A phenylalanine flanked by aliphatic side chains marked the binding site on the target, a DUF2089 domain-containing protein from Bacteroidota. Beside this oily patch ran a helix bearing a tyrosine and several charged residues.

The target sequence: MIPKLPIQCPSCENVLLVRQLICENCDTTVSGRYMLPVFLKLTEEEQQFILQFLISSGSLKEMAAKMSISYPTVRNKLDDIIEKISKL

The starting minibinder, 71 residues long: GLVSEEPKQLLIIIVRLAIRLAPKLSPRTKRRLAREYVRRIREAKTPRELRRVMRDFLDDFDREQEAEAAQ

Backbone model:
Amino acid sequence: MIPKLPIQCPSCENVLLVRQLICENCDTTVSGRYMLPVFLKLTEEEQQFILQFLISSGSLKEMAAKMSISYPTVRNKLDDIIEKISKL
Amino acid sequence: GLVSEEPKQLLIIIVRLAIRLAPKLSPRTKRRLAREYVRRIREAKTPRELRRVMRDFLDDFDREQEAEAAQ
């Protein structure tokens, strides 16, 4: 079982960088200082929320119905995620 | 603070995908939404501006889907 990718430093909670990637086919390593894509800096719940928005064809009313919560609640949560993204 | 390019690229992807996957919108409406809001995301300089563009997009996108569904 491959462990889940950590995003934040366990000691200070700052966002991690990637120093090395490996190819499991040919054992090549790629070393550097790579930033995590912005999407990965969101929590798993935030990522799933965006996925549900897209899968619901962008219909916030359909999304709210499927999640059994109000339209304003869905809209506010999406607005909060967008605000977080804009500051990353 | 100024918005960096990576957040803008992510939001442009989200906008383009939402528009592409919206089965109720006409091709003309899809082109208008994409052209207008991708441009405005690229032009935004601060997180507040970017947040406003996205709020405007969601309002416009939701309204257009409701209008076309009613026909």

The binder's first helix lay along the target's Val38, Phe39, Ile50, Phe53, Leu54 and Ile85. Its third helix covered the target's Ile82 and formed salt bridges with Lys61, Arg75, Asp79 and Glu83. All structures and binding changes here came from a computer's assessment of each predicted interface, and none was measured. Each mutant was made by editing the baseline, the best binder so far.

The first mutant combined E6V, P7L, A22L and F61Q. On the target, Glu6 had hydrogen-bonded to the Val38 backbone, Pro7 had nestled among Val38, Ile85 and Leu88, Ala22 had grazed Ser57, and Phe61 had covered Gly58. Predicted affinity fell steeply. No reliable bound structure emerged, so contacts could not identify the cause.

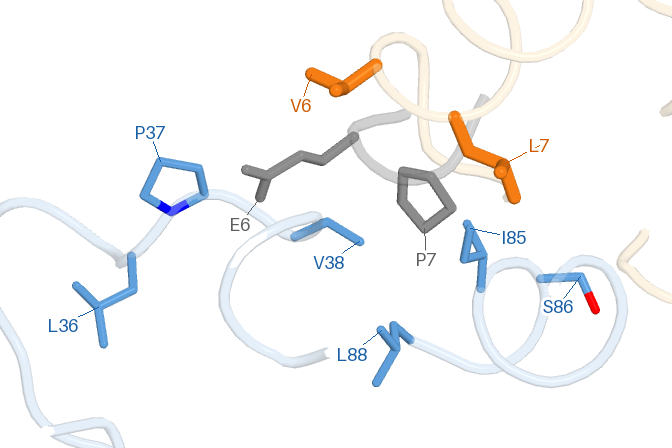
P7L and E6V near the target's Val38, Ile85 and Leu88, with old side chains gray, new ones orange and target residues blue. Dashes in these pictures mark polar contacts in a single prediction; the text goes by what most predictions agree on, which may be fewer bonds.

Next came P7W, L11M, R51H and D59W. Pro7 and Leu11 had shared the target's Ile85, while Arg51 and Asp59 had paired with its Glu83 and Arg75. The set was computed to be highly unfavorable, and the binder's placement became uncertain. Lost salt bridges or crowding by tryptophan could each have contributed.

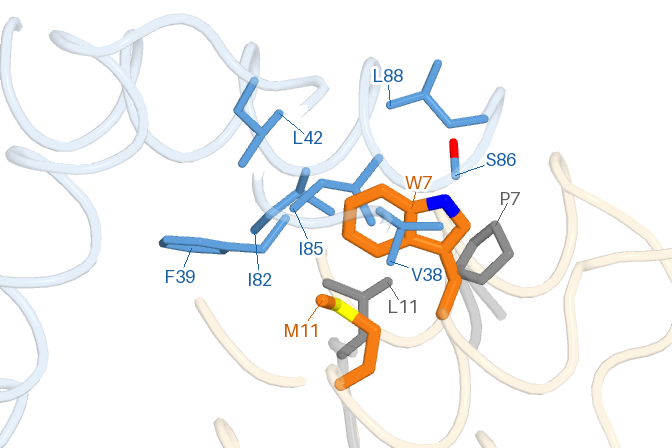
P7W and L11M beside the target's Val38, Ile82, Ile85 and Leu88.

E6I and L58Y replaced the glutamate beside the target's Val38 and a third-helix leucine lodged among its Phe53, Arg75 and Leu78. A large fall in predicted affinity followed, with no trustworthy model of the complex. Tyrosine may have been too long and polar for the leucine's niche, though its effect was not isolated.

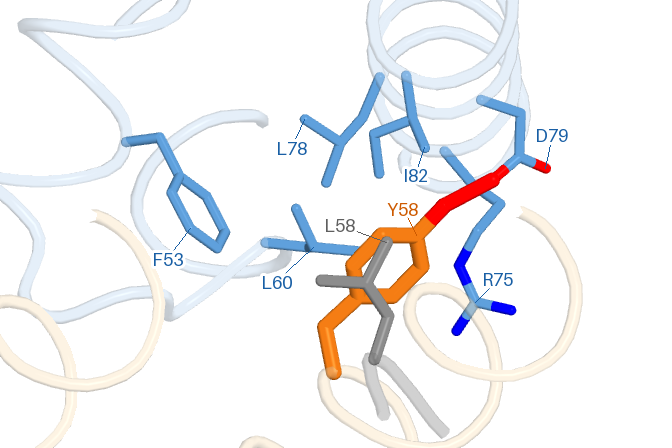
L58Y among the target's Phe53, Arg75, Leu78 and Ile82.

Within the third helix, L50Y and D59H changed a leucine resting on the target's Ser86 and the aspartate paired with its Arg75. This pair was computed to be very unfavorable, and the docking was unresolved. Histidine, being mostly neutral, was probably a poor substitute for a carboxylate facing arginine.

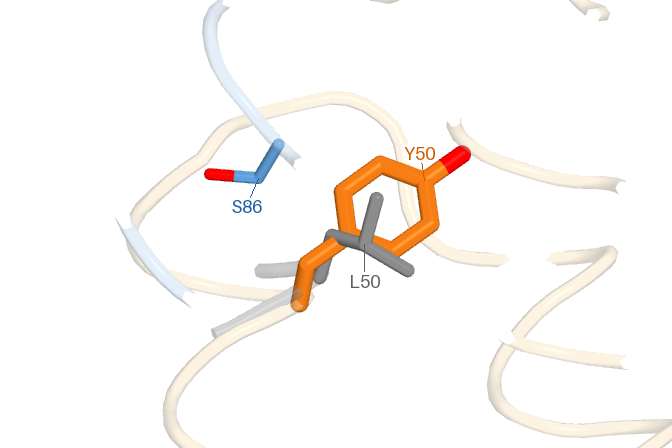
L50Y next to the target's Ser86.

In the first helix, L10I and A18E altered a leucine touching the target's Val38, Phe39 and Ile85 and an alanine against its Phe53. Predicted affinity fell sharply, leaving no dependable contacts to inspect. Burying a charge against an aromatic ring is usually costly, but isoleucine's different branching might also have hurt.

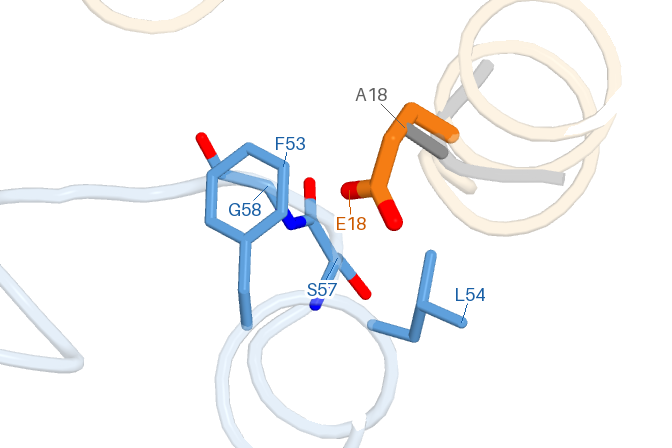
A18E facing the target's Phe53, Leu54 and Ser57.

P7M and M54V exchanged the proline near the target's Val38 and Leu88 and a third-helix methionine lying on its Ile82. The computed effect was strongly unfavorable, and the binder found no convincing position. Valine has less reach than methionine and suits helices less well, which may have compounded the loss of the rigid proline.

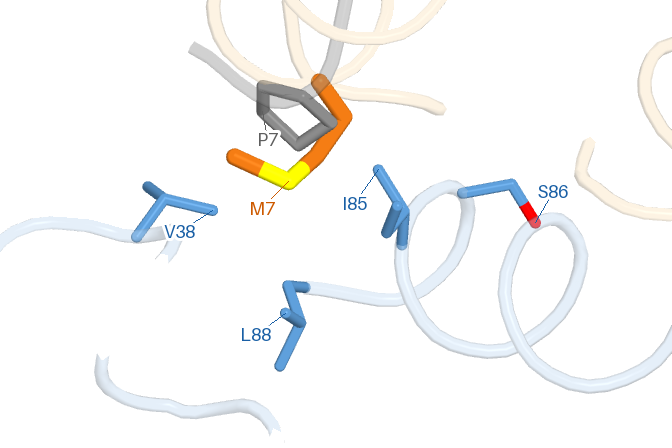
P7M beside the target's Val38, Ile85 and Leu88.

With the starting design still the baseline, L11M and E66Q changed the leucine on the target's Ile85 and the glutamate bridged to its Lys61. Predicted affinity held about level, and neither edit was kept. Met11 reached the target's Ile82 as well as Ile85, while Gln66 had no lasting partner. Extra packing may have offset the lost bridge, or both may have mattered little.

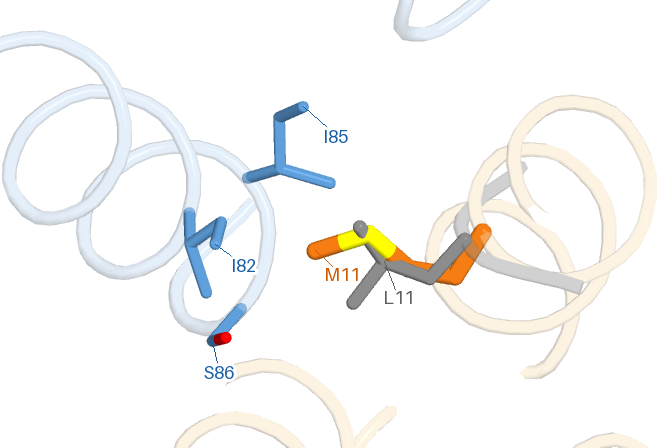
L11M by the target's Ile82, Ile85 and Ser86.

L11F and F57W enlarged that same leucine on the target's Ile85 and a third-helix phenylalanine that had made no consistent contact. Predicted affinity rose, and this mutant became the baseline. Phe11 spread over the target's Ile82, Ile85 and Ser86, and Trp57 reached its Phe53, although the binder's Glu6 lost its hydrogen bond. The larger rings probably buried more hydrophobic surface, but their shares could not be separated.

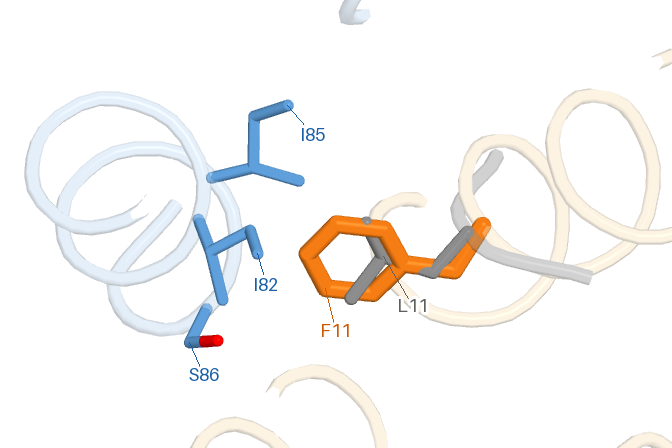
L11F by the target's Ile82, Ile85 and Ser86.

The next mutant carried L17T and D62E. Leu17 had leaned on the target's Leu54, while Asp62 had touched its Leu60 and hydrogen-bonded to its Tyr71. The pair was computed to be favorable and joined the baseline. Thr17 stayed on Leu54, and Glu62 both bonded to Tyr71 and lay against it. Glutamate's extra methylene may have eased the reach to the tyrosine, though threonine could also have helped.

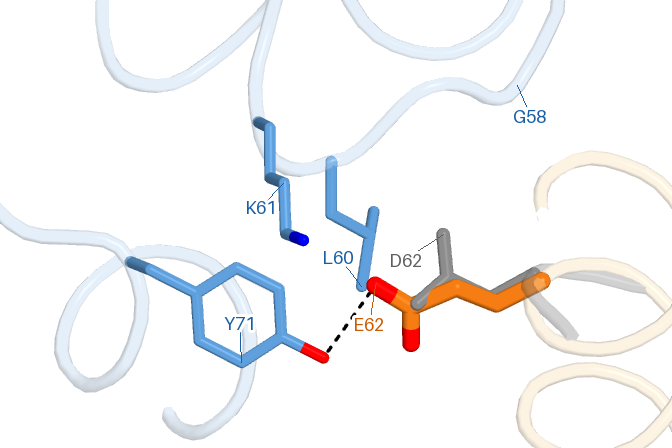
D62E near the target's Leu60, Lys61 and Tyr71.

L50A and Q65M replaced the leucine on the target's Ser86 and a glutamine hydrogen-bonded to its Gly58 backbone. There was little change in predicted affinity, so the baseline stood. Ala50 lost steady contact, and Met65 only skimmed the target loop from Ser57 to Ser59. Neither original contact appeared essential in this setting.

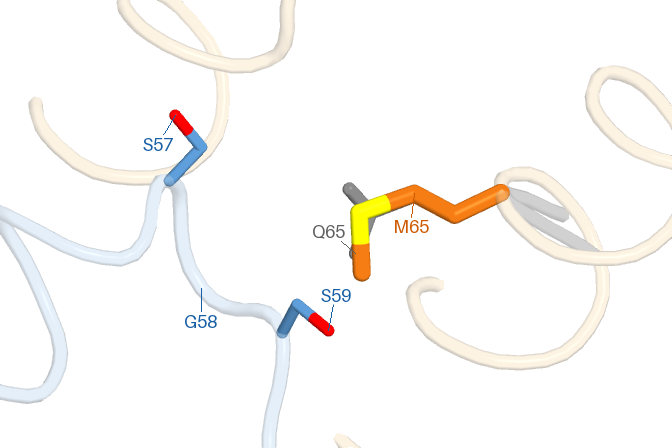
Q65M alongside the target's Ser57, Gly58 and Ser59.

F11L, T17L and W57F restored starting residues and were accompanied by P47A. On the target, Phe11 had covered Ile82, Ile85 and Ser86, Thr17 had met Leu54, Trp57 had met Phe53, and Pro47 had rested on Ser86 and Lys87. Predicted affinity fell. Leu17 and Ala47 kept those partners, but Leu11 held only Ile85 and Phe57 no longer reached Phe53, which suggested that the larger rings had been useful.

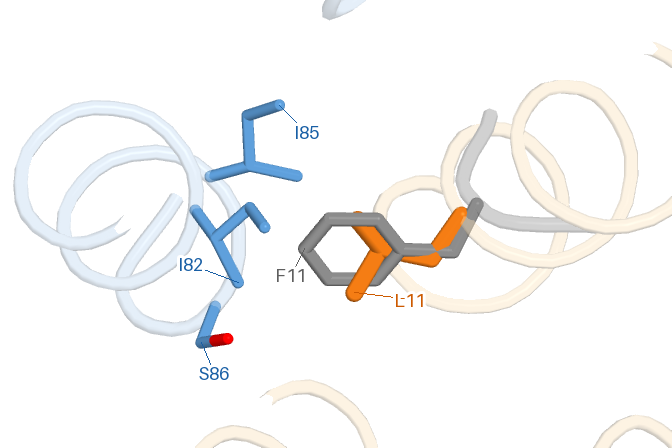
F11L opposite the target's Ile82, Ile85 and Ser86.

Near the binder's amino terminus, V3F and E6L changed a loop valine that brushed the target's Ser86 and the glutamate then lying on its Met35 and Val38. The mutant was computed to be unfavorable. Phe3 found no stable partner, and Leu6 retained only Met35, so the added hydrophobic surface seemed to go largely unused.

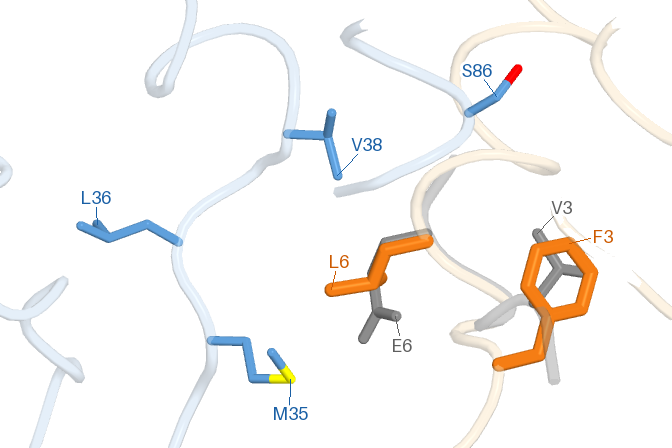
E6L and V3F with the target's Met35, Val38 and Ser86.

P47N and M54Y altered the proline on the target's Ser86 and Lys87 and the methionine on its Ile82. A fall in predicted affinity resulted. Asn47 kept only Ser86, whereas Tyr54 added the target's Leu78 and a hydrogen bond to its Asp79. The binder's Arg51 and Leu58, however, both came off Ile82, so the tyrosine may have made its contacts at its neighbors' expense.

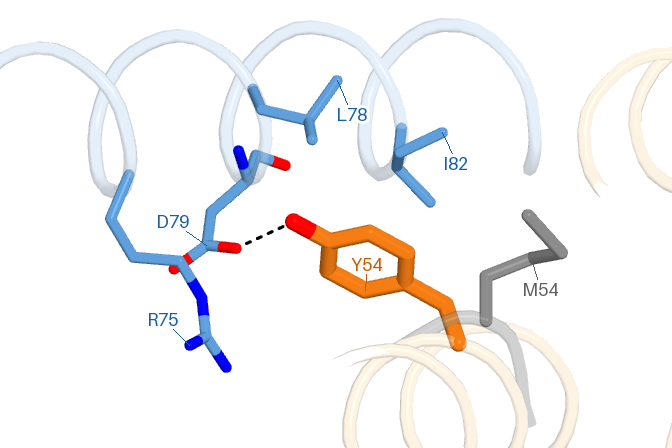
M54Y among the target's Leu78, Asp79 and Ile82.

E6G, R51S, R55K and E66D all changed charged residues. On the target, Glu6 had touched Met35 and Val38, Arg51 had lain over Ile82 and Glu83, Arg55 had paired with Asp79 close to Arg75, and Glu66 had paired with Lys61. Predicted affinity rose, and all four edits entered the baseline. Ser51 hydrogen-bonded to the target's Ser86, while Lys55 lay across Asp79 and bridged to Glu83. Gly6 and Asp66 made only glancing contact. Less repulsion near Arg75 was one plausible benefit, although no edit was tested alone.

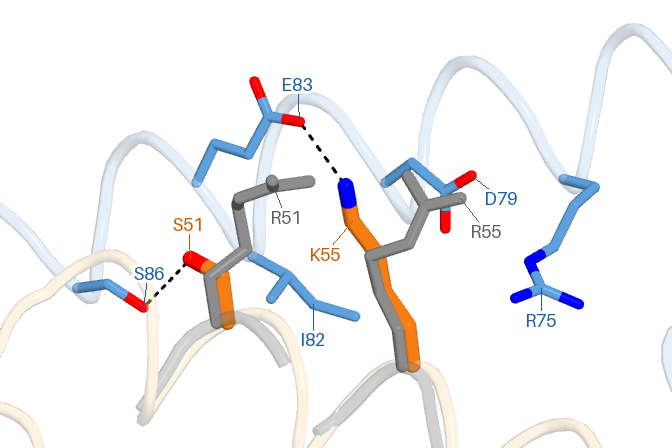
R55K and R51S facing the target's Arg75, Asp79, Glu83 and Ser86.

L10K and A18S replaced the leucine among the target's Val38, Phe39 and Ile85 and an alanine by then only grazing its Phe53 and Leu54. The pair was computed to be strongly unfavorable. Ser18 stayed marginal, Lys10 scarcely met Val38, and the binder's Ile14 and Thr17 lost their packing too. A charge in this oily patch probably loosened the first helix.

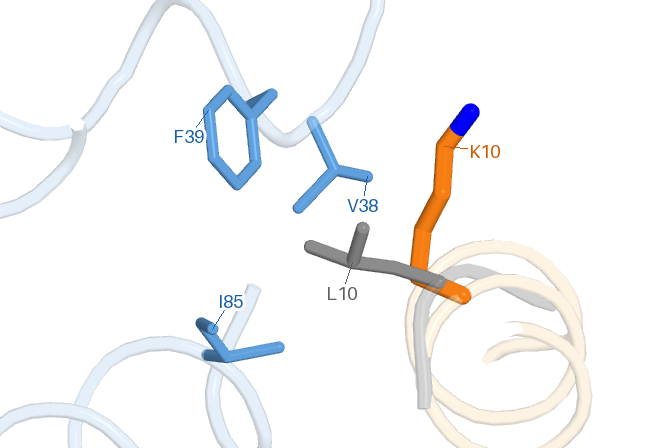
L10K at the target's Val38, Phe39 and Ile85.

Another mutant combined L10S, T17E, P47D and F61M. On the target, Leu10 had occupied the Phe39 patch, Thr17 had touched Leu54, Pro47 had met Ser86 and Lys87, and Phe61 had covered Gly58. Predicted affinity fell. Asp47 preserved the proline's contacts, but the other new side chains made only faint ones. Reduced hydrophobic packing apparently outweighed a new salt bridge from the binder's Asp66 to the target's Lys61.

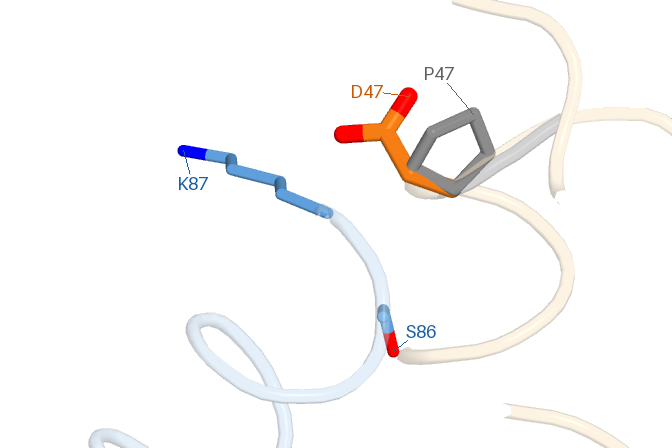
P47D beside the target's Ser86 and Lys87.

P7H and K55R exchanged the proline among the target's Val38, Ile85 and Leu88 and the lysine spanning its Asp79 and Glu83. The computed result was very unfavorable. His7 hydrogen-bonded to the Leu88 backbone but left Ile85, while Arg55 kept the Glu83 bridge and lost a backbone hydrogen bond to the target's Arg75. Earlier mutants lacking Pro7 had also fared badly, which cast suspicion on that edit without isolating it.

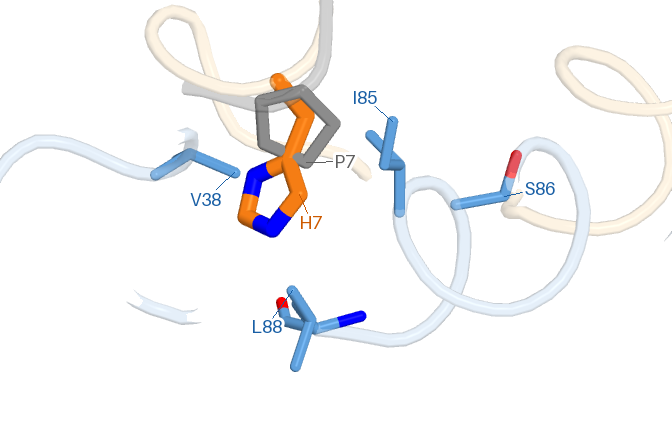
P7H near the target's Val38, Ile85 and Leu88.

P7Y, P23F, K55Y and L58M came together. On the target, Pro7 had sat by Val38 and Ile85, the loop residue Pro23 had brushed Ser57, Lys55 had paired with Glu83, and Leu58 had touched Phe53, Arg75 and Ile82. Predicted affinity fell a long way, and the complex could not be modelled reliably. Removing two prolines and a charge pair may have disturbed both shape and electrostatics.

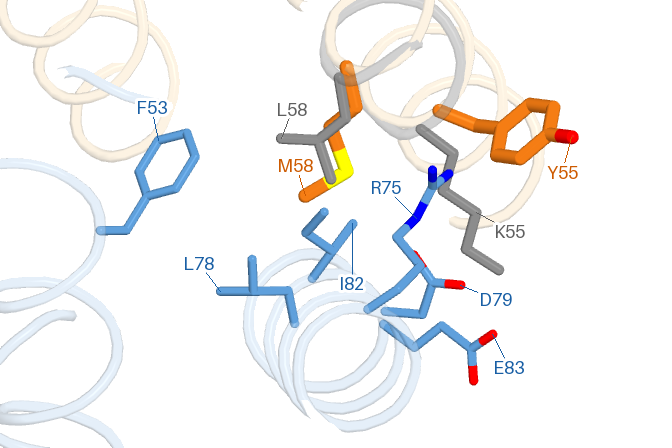
L58M and K55Y, laid onto the baseline's pose, by the target's Phe53, Arg75, Ile82 and Glu83.

L10W and F61Y enlarged the leucine on the target's Val38, Phe39 and Ile85 and the phenylalanine over its Gly58. The mutant was computed to be unfavorable. Tyr61 added a hydrogen bond to the target's Ser57 backbone, and Trp10 extended to its Ile50, which the binder's Ile14 no longer touched. The indole may simply have displaced a well-fitted neighbor.

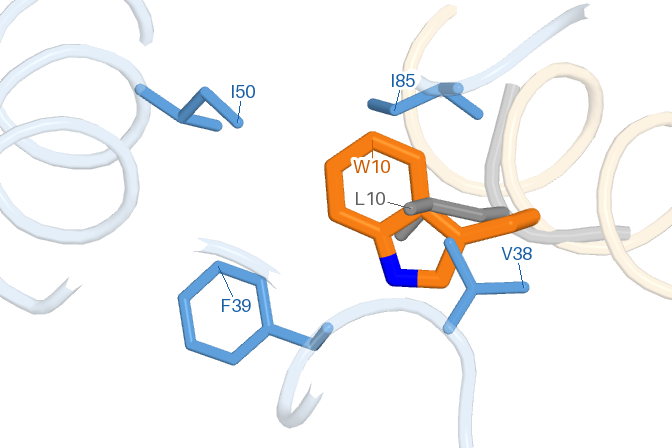
L10W among the target's Val38, Phe39, Ile50 and Ile85.

The best design overall therefore carried E6G, L11F, L17T, R51S, R55K, F57W, D62E and E66D. Its interface was modelled with confidence, and its predicted affinity stood far above that of the start.

The final sequence: GLVSEGPKQLFIIIVRTAIRLAPKLSPRTKRRLAREYVRRIREAKTPRELSRVMKDWLDDFEREQDAEAAQ

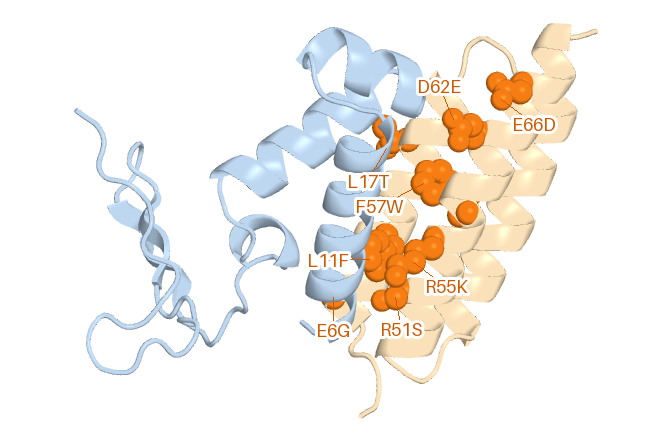
The whole final complex, with the target pale blue, the binder pale orange and side chains that differ from the start as orange spheres.

The predictions favored a closely fitted, largely hydrophobic first helix. It placed a compact Pro7 and a medium-sized Leu10 against the target's Val38 and Ile85, an aromatic Phe11 across its Ile82 and Ile85, and Ile14 and Thr17 on its Ile50 and Leu54. From the third helix, they favored a large Trp57 and an aliphatic Leu58 on the target's Phe53, with a flexible Met54 on its Ile82. Along the polar edge, the preferred binder offered Ser51, Lys55, Asp59 and Glu62 to the target's Ser86, Glu83, Arg75 and Tyr71, respectively.

Because edits always came in groups, these preferences remained inferences. With that caution, the predictions argued against replacing the binder's Pro7 or Asp59, putting polar groups at its positions 10 and 18, or adding aromatic bulk at 10, 54 and 58. They favored larger side chains where these reached more of the target's hydrophobic surface without dislodging a neighbor.